# Substitutions at a minibinder interface with a DUF6314 protein

The binder covers a face of β-strands and adjoining loops on a DUF6314 domain-containing protein from Euryhalocaulis, where methionine, leucine and aromatic side chains lie among charged residues. The binder itself has 65 residues, forming three helices and an extended C-terminal loop. All structures and effects on binding described here come from computational prediction, not from experiment.

Target sequence: MSGGPYPVADLAAYLTGRWRLDRTMRDHRAGQTGTMTGVLEIAPDGESHAWRERAELAMGAYRGPAWRDYRLGFVTPRRAAVYFDDGRPFHELDLSDGFCRQRHDCPPDLYSGVFIAFGADRWQMRWRVRGPKKRLHIVTDLARDG

Starting binder: KKKLTPEEFAKLIRELYAKYPTIDEIVEKVREEAEINVSPEELRKLVRMFGGDDPDVYISLGAKR

This is the structural model for those sequences.
């Protein structure tokens, strides 16, 4: 299971499906940690793919459902453009080398992302977010469910 | 004060995040406009974690079960 980077030649085929999602979010301004445990499902939806996260959030005493939707447009079989649910561009994703670095500027905040495939059935997203109101480190581990 | 869906809360928080320079101001504005089911301290933590242009994460801010 461990290892990496694991090159991905057909990104659409790799991502499509259901993934167990385990996310840790560290808030370095407040010194607090949250977790999300749930599912990521990526599926064709018209001319794009839908990216649907559904999870249980735990942070301090708070417990409750949390969800998020993105859309994927595959530029080539190896590269996707990732969009927020409202159509704004977010970043790209290309795991041809098993590894991808991305940035998203949304002033005043800056998002720095790293994506690593470890094998056919496991990949990981890492985001660092920095801004005047935020300093976060987010790690999302994804294991193929099924 | 209004009862908001999680989607309406996410939109409100995103709009306030762009407008106000501090988390405390955002929290106060949320509390003025909406019924919330979490303590003010819990709301601060959630806004700090999920506010801004962070991808539209929907959370219930909802009652415990």
């Amino acid at each position: 299971m461990s290892g990496g980077p694991y090159p991905v030649a057909d990104l659409a085929a790799y991502l499509t499906g259901r993934w167990r999602l385990d996310r840790t979010m560290r808030d370095h301004r407040a010194g607090q940690t949250g977790t999300m445990t749930g599912v990521l499902e990526i599926a064709p939806d018209g001319e794009s793919h839908a990216w649907r996260e559904r999870a249980e959030l735990a942070m301090g005493a708070y417990r409750g459902p949390a969800w998020r939707d993105y859309r994927l447009g595959f530029v080539t079989p190896r590269r996707a453009a990732v969009y927020f649910d409202d159509g704004r561009p977010f970043h790209e994703l290309d795991l041809s080398d098993g590894f991808c670095r991305q940035r998203h500027d949304c002033p005043p905040d800056l998002y720095s992302g790293v994506f690593i495939a470890f094998g056919a059935d496991r990949w990981q997203m890492r985001w660092r977010v920095r801004g005047p109101k935020k300093r976060l480190h987010i790690v999302t581990d994804l294991a193929r469910d099924g | 004060k209004k009862k908001l869906t999680p989607e309406e809360f996410a939109k409100l928080i995103r709009e306030l995040y762009a407008k106000y320079p501090t988390i405390d101001e955002i929290v106060e504005k949320v509390r003025e406009e909406a019924e919330i089911n979490v303590s003010p301290e819990e709301l601060r933590k959630l806004v700090r974690m999920f506010g801004g242009d962070d991808p539209d994460v929907y959370i219930s801010l909802g009652a415990k079960r």

Each mutant is compared with its parent, the best design so far, and its substitutions carry forward only if it replaces that parent. Target residues are identified as such; all others belong to the binder.

## The hydrophobic patch and its rim

Applied to the starting binder, E7V, Y20Q and L46Y are predicted to be detrimental to binding. In the parent, L46 of helix 3 rests against target M59 and Y62, Y20 makes a backbone hydrogen bond to target K133, and E7 grazes target W67. The mutant cannot be placed reliably, so its contacts offer no explanation.

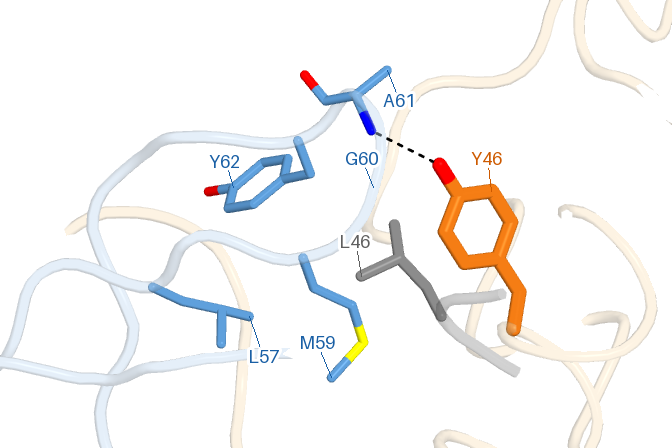
L46Y near target M59 and Y62, with the old side chain gray, the new one orange and target residues blue. These views use one predicted model apiece and draw its polar contacts as dashes; only those that persist from model to model count as bonds in the text.

The mutant carrying R14N, P21Q and M49Y is classified as reducing predicted affinity. N14 gives up the salt bridge to target D86, while Q21 remains peripheral. Y49 keeps target M25 and M59 but exchanges L136 for I138. The lost charge pair or a rigid ring replacing flexible methionine could be responsible.

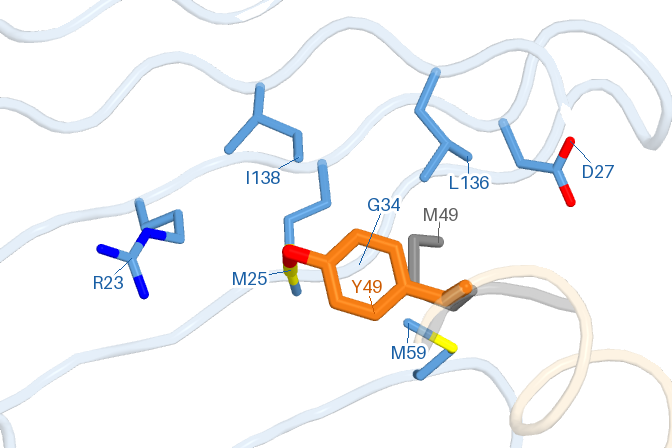
M49Y among target M25, M59, L136 and I138.

The K45H, R48W, Y58L variant is dropped, with weaker predicted binding. H45 and W48 add contacts with target M59 and A30, respectively. L58 retains backbone pairing with target W67 but stops packing against it, a loss that may outweigh those additions.

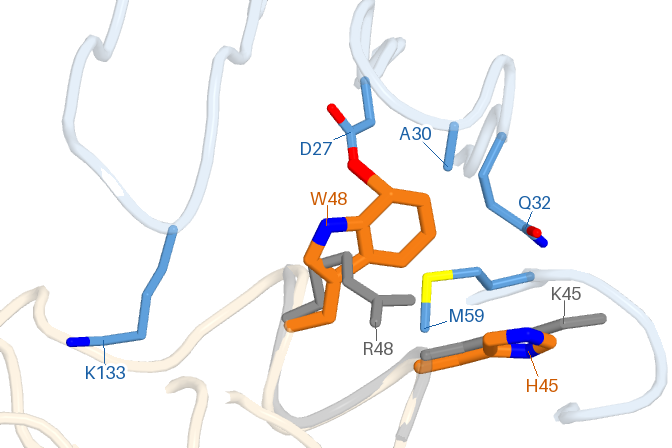
R48W and K45H beside target D27, A30, Q32 and M59.

Together, E7M, F50Y and I59K are predicted to be strongly detrimental. The parent sets F50 against target M25 and L57, and I59 against target A66. No dependable complex emerges for the mutant, but a hydroxyl and a charge plausibly suit these nonpolar surroundings poorly.

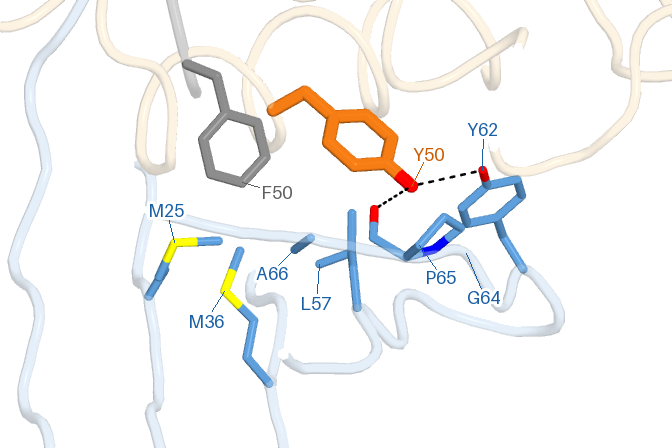
F50Y near target M25, M36 and L57.

## Helix 1 and the turn after helix 3

The combination Y17L, D56A and L61H is classified as sharply reducing predicted affinity. Parental Y17 hydrogen-bonds to target D109 and lies along target K133 and K134, whereas D56 and L61 only brush the surface. Leucine cannot supply that side-chain bond, a possible cause, although the mutant's placement is uncertain.

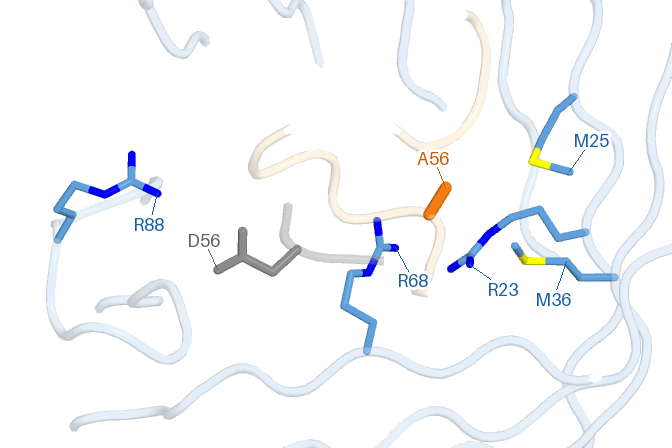
D56A near target R68 and R88, with the mutant laid onto the parent's pose.

The P21L, G52S, P55Y variant is dropped, as it is expected to bind far worse. Parental P21 and G52 make little contact, while P55 meets target F90. Restricting the glycine position or inserting a large ring might distort the turn, but there is no trustworthy pose to confirm this.

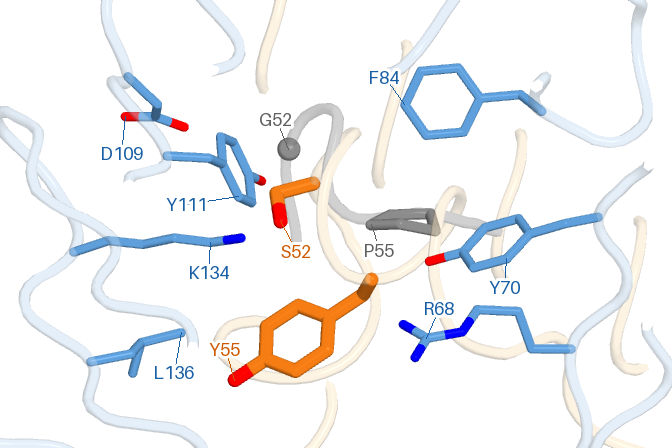
P55Y and G52S near target Y70, Y111 and K134, with the mutant laid onto the parent's pose.

Introducing R14E, I26Q and L46R is predicted to harm binding severely. Glutamate replaces the salt-bridge partner of target D86 with a like charge, and polar side chains replace those packed against target K133, M59 and Y62. With the mutant's position unresolved, any of these could contribute.

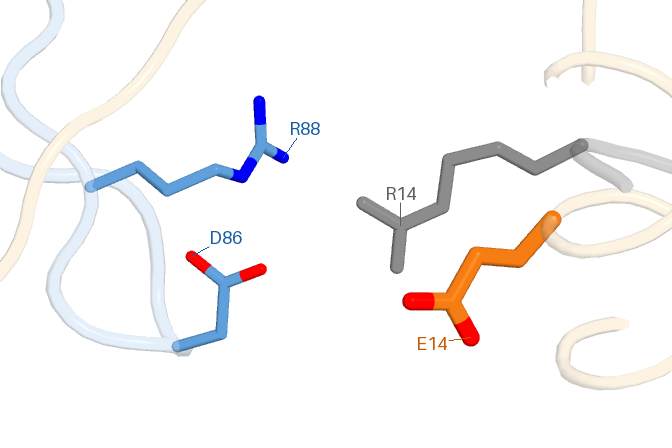
R14E beside target D86 and R88, with the mutant laid onto the parent's pose.

For L46E, D53E and P55L, the computed classification is affinity-reducing. Binder E53 preserves the salt bridge to target R88, but E46 loses packing against target M59 and Y62, and L55 leaves target F90. These nonpolar losses may cost more than the packing gained elsewhere returns.

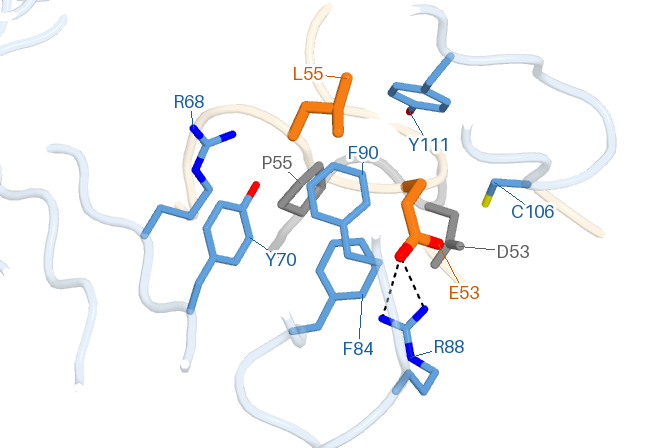
D53E and P55L among target F84, R88, F90 and Y111.

## The loop beside target F84 and R88

The D54G, D56H, A63R variant is kept, with stronger predicted binding, and becomes the parent. Where D56 made only glancing contact, H56 lies against target F84 and hydrogen-bonds to target R88. G54 surrenders a backbone bond to target Y111, but D53 and P55 gain backbone bonds to target H104 and Y70, respectively. Binder R63 finds no stable partner. Glycine's flexibility and histidine's ring may together seat the loop better.

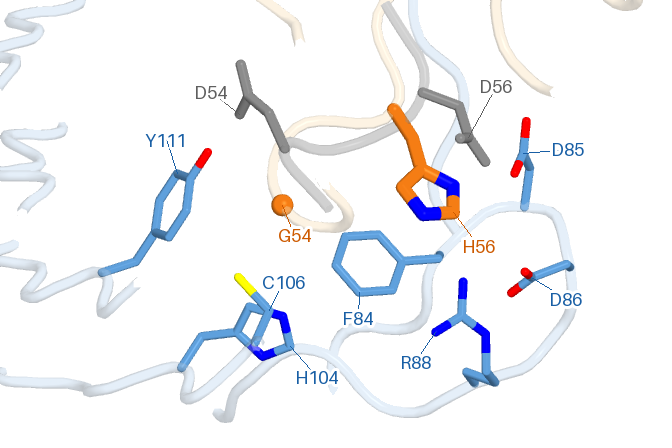
D56H and D54G near target F84, R88, H104 and Y111.

Applied to this new parent, F9H, E28K and V57Y are predicted to be neutral and are not retained. H9 and K28 make no lasting contact. V57 touched only target R68, whereas Y57 spreads further and hydrogen-bonds to target R23 and E53. The loop's bonds to target H104 and Y70 disappear, perhaps cancelling the gain.

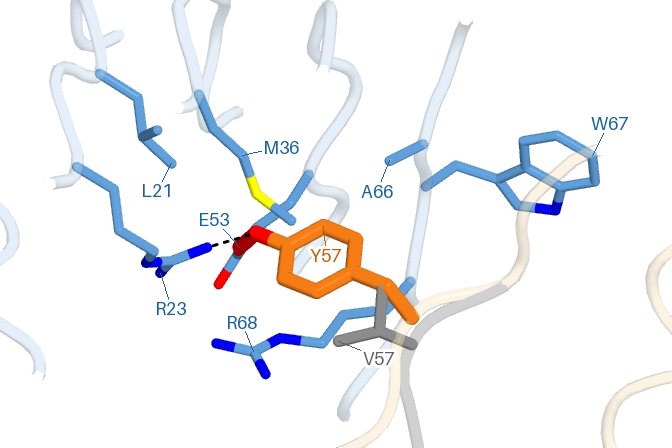
V57Y among target R23, M36, E53 and R68.

The K45Y, G54D, H56F mutant is classified as greatly reducing predicted affinity. Y45 adds hydrogen bonds to the target backbone and D54 recovers target Y111, but F56 loses target F84 and R88. Phenylalanine lacks histidine's hydrogen-bonding nitrogens, suggesting that a ring alone is insufficient here.

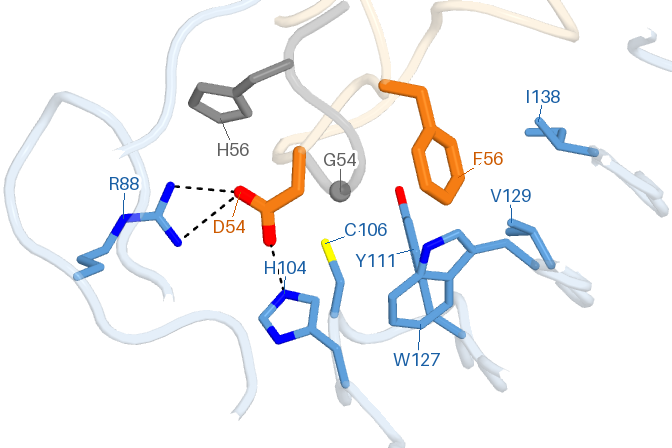
H56F and G54D near target R88 and Y111, with the parent laid onto the mutant's pose.

The F9L, K45R, H56D variant is discarded, with much weaker modelled binding. R45 hydrogen-bonds to target Q32, and D56 forms a salt bridge with target R88 but lacks histidine's packing against target F84. Charge pairing may be a poor replacement for that combination of packing and hydrogen bonding.

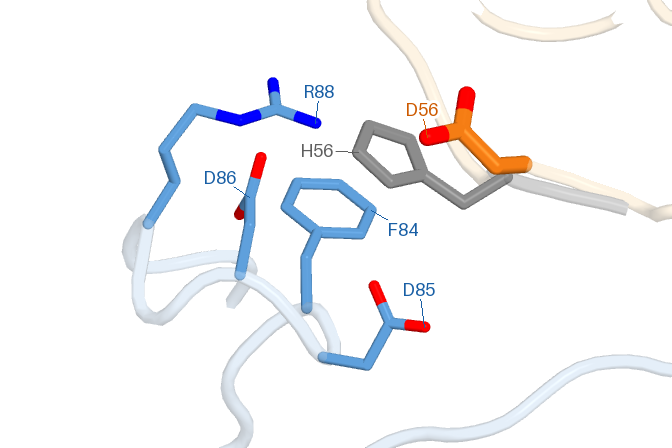
H56D beside target F84, D85, D86 and R88.

The substitutions P21D, G51T and P55I are predicted to be highly detrimental. D21 stays marginal and T51 keeps the backbone bond to target K134. I55 reaches target W127 and I138, but the loop loses hydrogen bonds to target Y70, R88 and H104, possibly because branched side chains displace it.

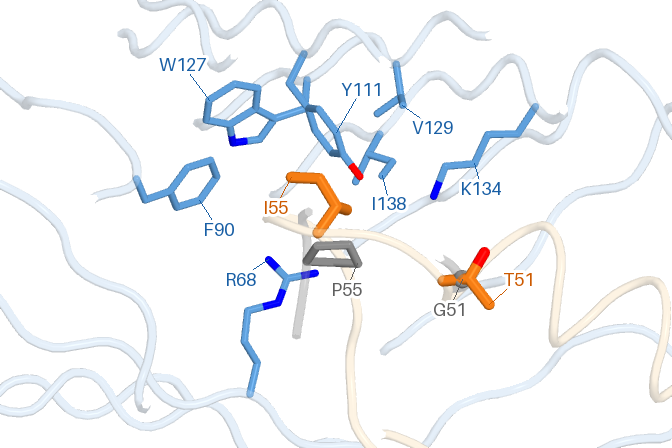
P55I and G51T near target Y111, W127, K134 and I138.

## The helices against target K133 and M59

With Y17W, E42D and G51V, the mutant is computed to be affinity-reducing. W17 keeps the hydrogen bond to target D109 but loses packing there, and D42 remains peripheral. V51 adds a backbone bond to target Y111, while R48 and M49 lose packing on target D27 and L136, respectively, suggesting an unfavorable shift of helix 3.

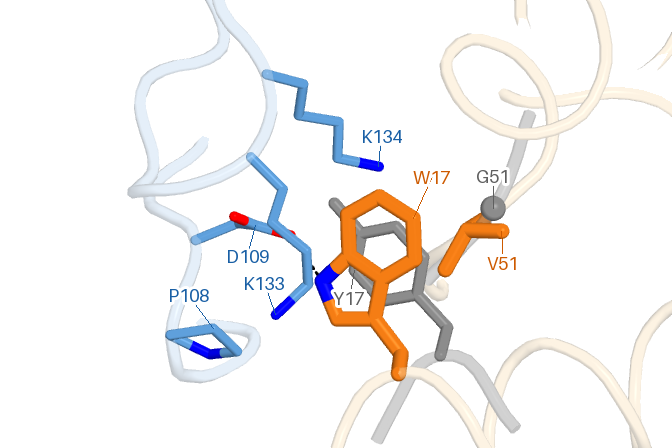
Y17W and G51V beside target P108, D109, K133 and K134.

The I23F, I26Q, L46M variant is dropped, with far poorer predicted binding. F23 still meets target K133, Q26 largely withdraws from it, and M46 adds target L57. These modest changes do not readily explain so large an effect, although the loop also loses its bonds to target H104 and Y70.

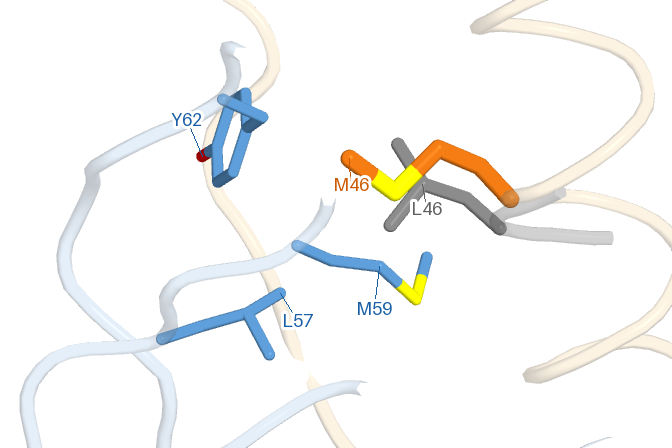
L46M against target L57, M59 and Y62.

Combined, I23P, K45R and M49L are predicted to impair binding. P23 retains target K133 and R45 touches target Q32 and M59, but the shorter L49 no longer reaches target L136. Methionine's reach may matter, and proline could also disturb helix 2.

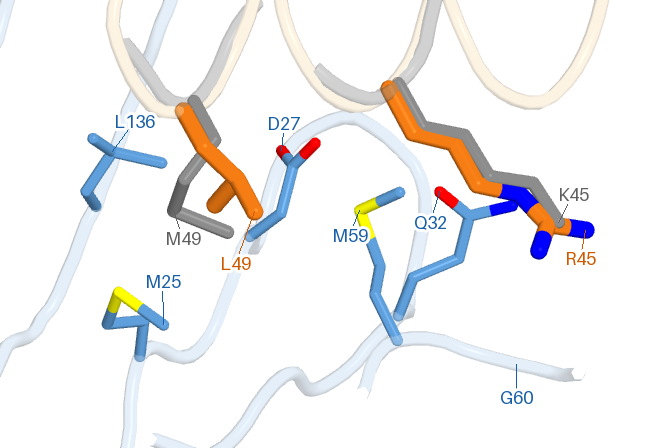
M49L and K45R near target M25, Q32, M59 and L136.

## The C-terminal stretch along the target strand

The G54T, P55G, V57Y mutant is classified as lowering predicted affinity. T54 gains hydrogen bonds to target Y111 and K134, and Y57 to target R23, E53 and R68. G55 scarcely engages the surface, however, and the bonds to target Y70 and H104 vanish. The additions apparently fail to compensate for the rearranged loop.

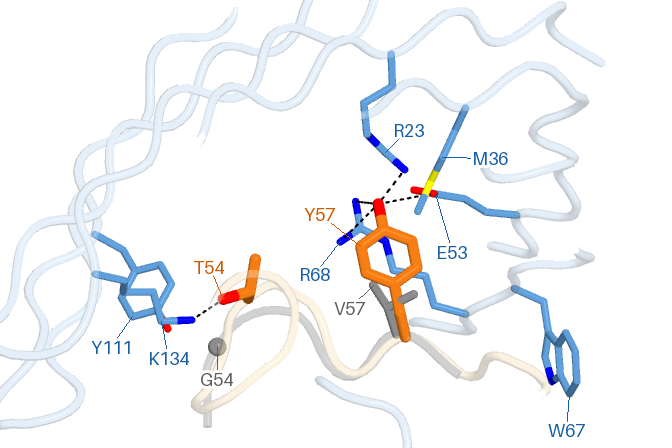
V57Y and G54T near target R23, E53, R68, Y111 and K134.

The P55G, S60D, R65Q variant is kept, with stronger predicted binding, and becomes the parent. The backbone bond at position 55 moves from target Y70 to Y111. D60 loses a backbone bond to target Y62, but Q65, unlike the unengaged arginine, rests on that ring and hydrogen-bonds to the backbone of target R63. Since P55G also appears in the preceding mutant, its value may depend on its neighbors, or the gain may come from the tail.

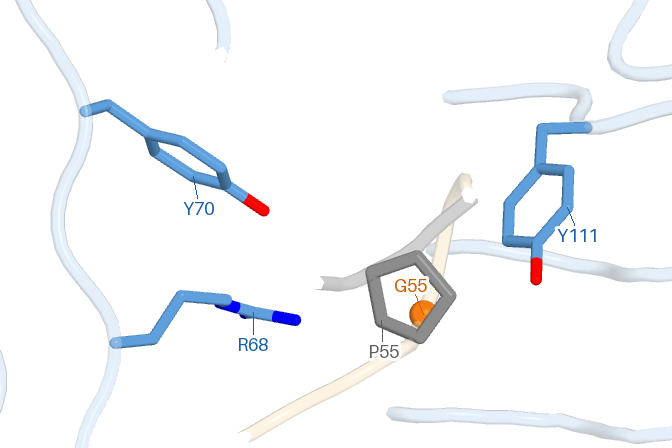
P55G beside target R68, Y70 and Y111.

Applied to this parent, I26V, L46Y and Y58K are predicted to be neutral and are not carried forward. V26 leaves target K133, and Y46 only skims target M59. K58 preserves backbone pairing and packing with target W67, and replaces a hydrogen bond to target D85 with a salt bridge that may offset those losses.

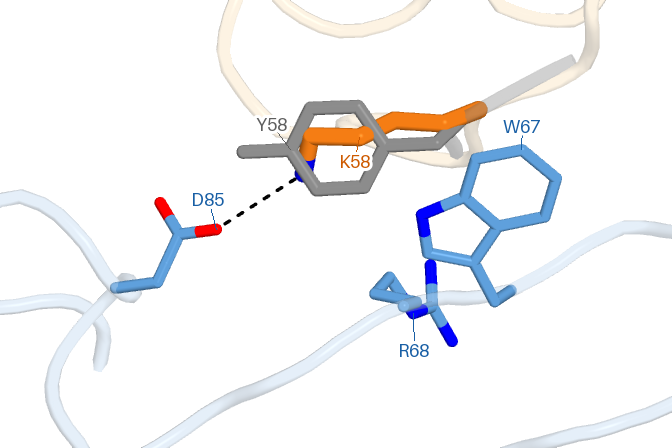
Y58K beside target W67, R68 and D85.

## The interface as a whole

The best design carries D54G, P55G, D56H, S60D, A63R and R65Q. It is predicted to bind far better than the starting binder, and its interface is modelled with confidence.

Final binder: KKKLTPEEFAKLIRELYAKYPTIDEIVEKVREEAEINVSPEELRKLVRMFGGDGGHVYIDLGRKQ

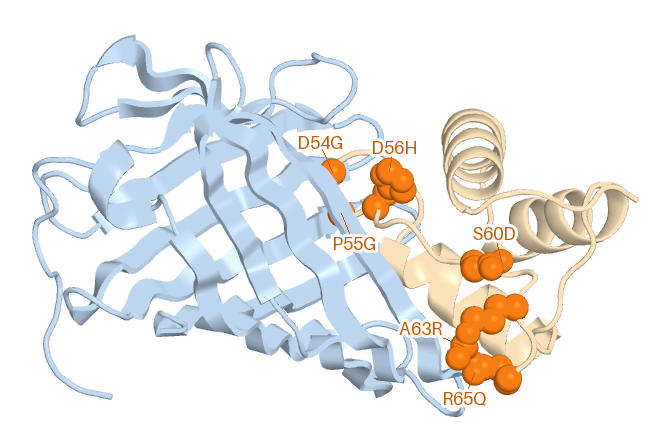
The final complex, with the target pale blue, the binder pale orange and side chains that differ from the start as orange spheres.

The predictions favor a nonpolar face on helix 3, with L46, M49 and F50 covering target M25, M36, L57, M59, Y62 and L136, flanked by R48 paired with target D27. They also favor Y17 hydrogen-bonded to target D109, and aliphatic I23 and I26 against target K133. Because substitutions are tested in groups, each positional preference remains an inference.

In the loop, the favored arrangement has an acid at position 53 facing target R88, glycines at 54 and 55, and histidine at 56, although H56 shows no steady contact in the final complex. Position 58 pairs its backbone with target W67 and appears to accept tyrosine or lysine, both able to pack there and reach target D85. Nonpolar I59 and the polar tail residues R63 and Q65 complete the interface around target Y62.

The predictions argue against charge at 46 or 59, glutamine at 26, branched residues at 51, bulky residues at 55, and replacing R14, M49, F50 or H56. Additional contacts alone do not ensure better predicted binding, particularly when they displace those the loop already makes.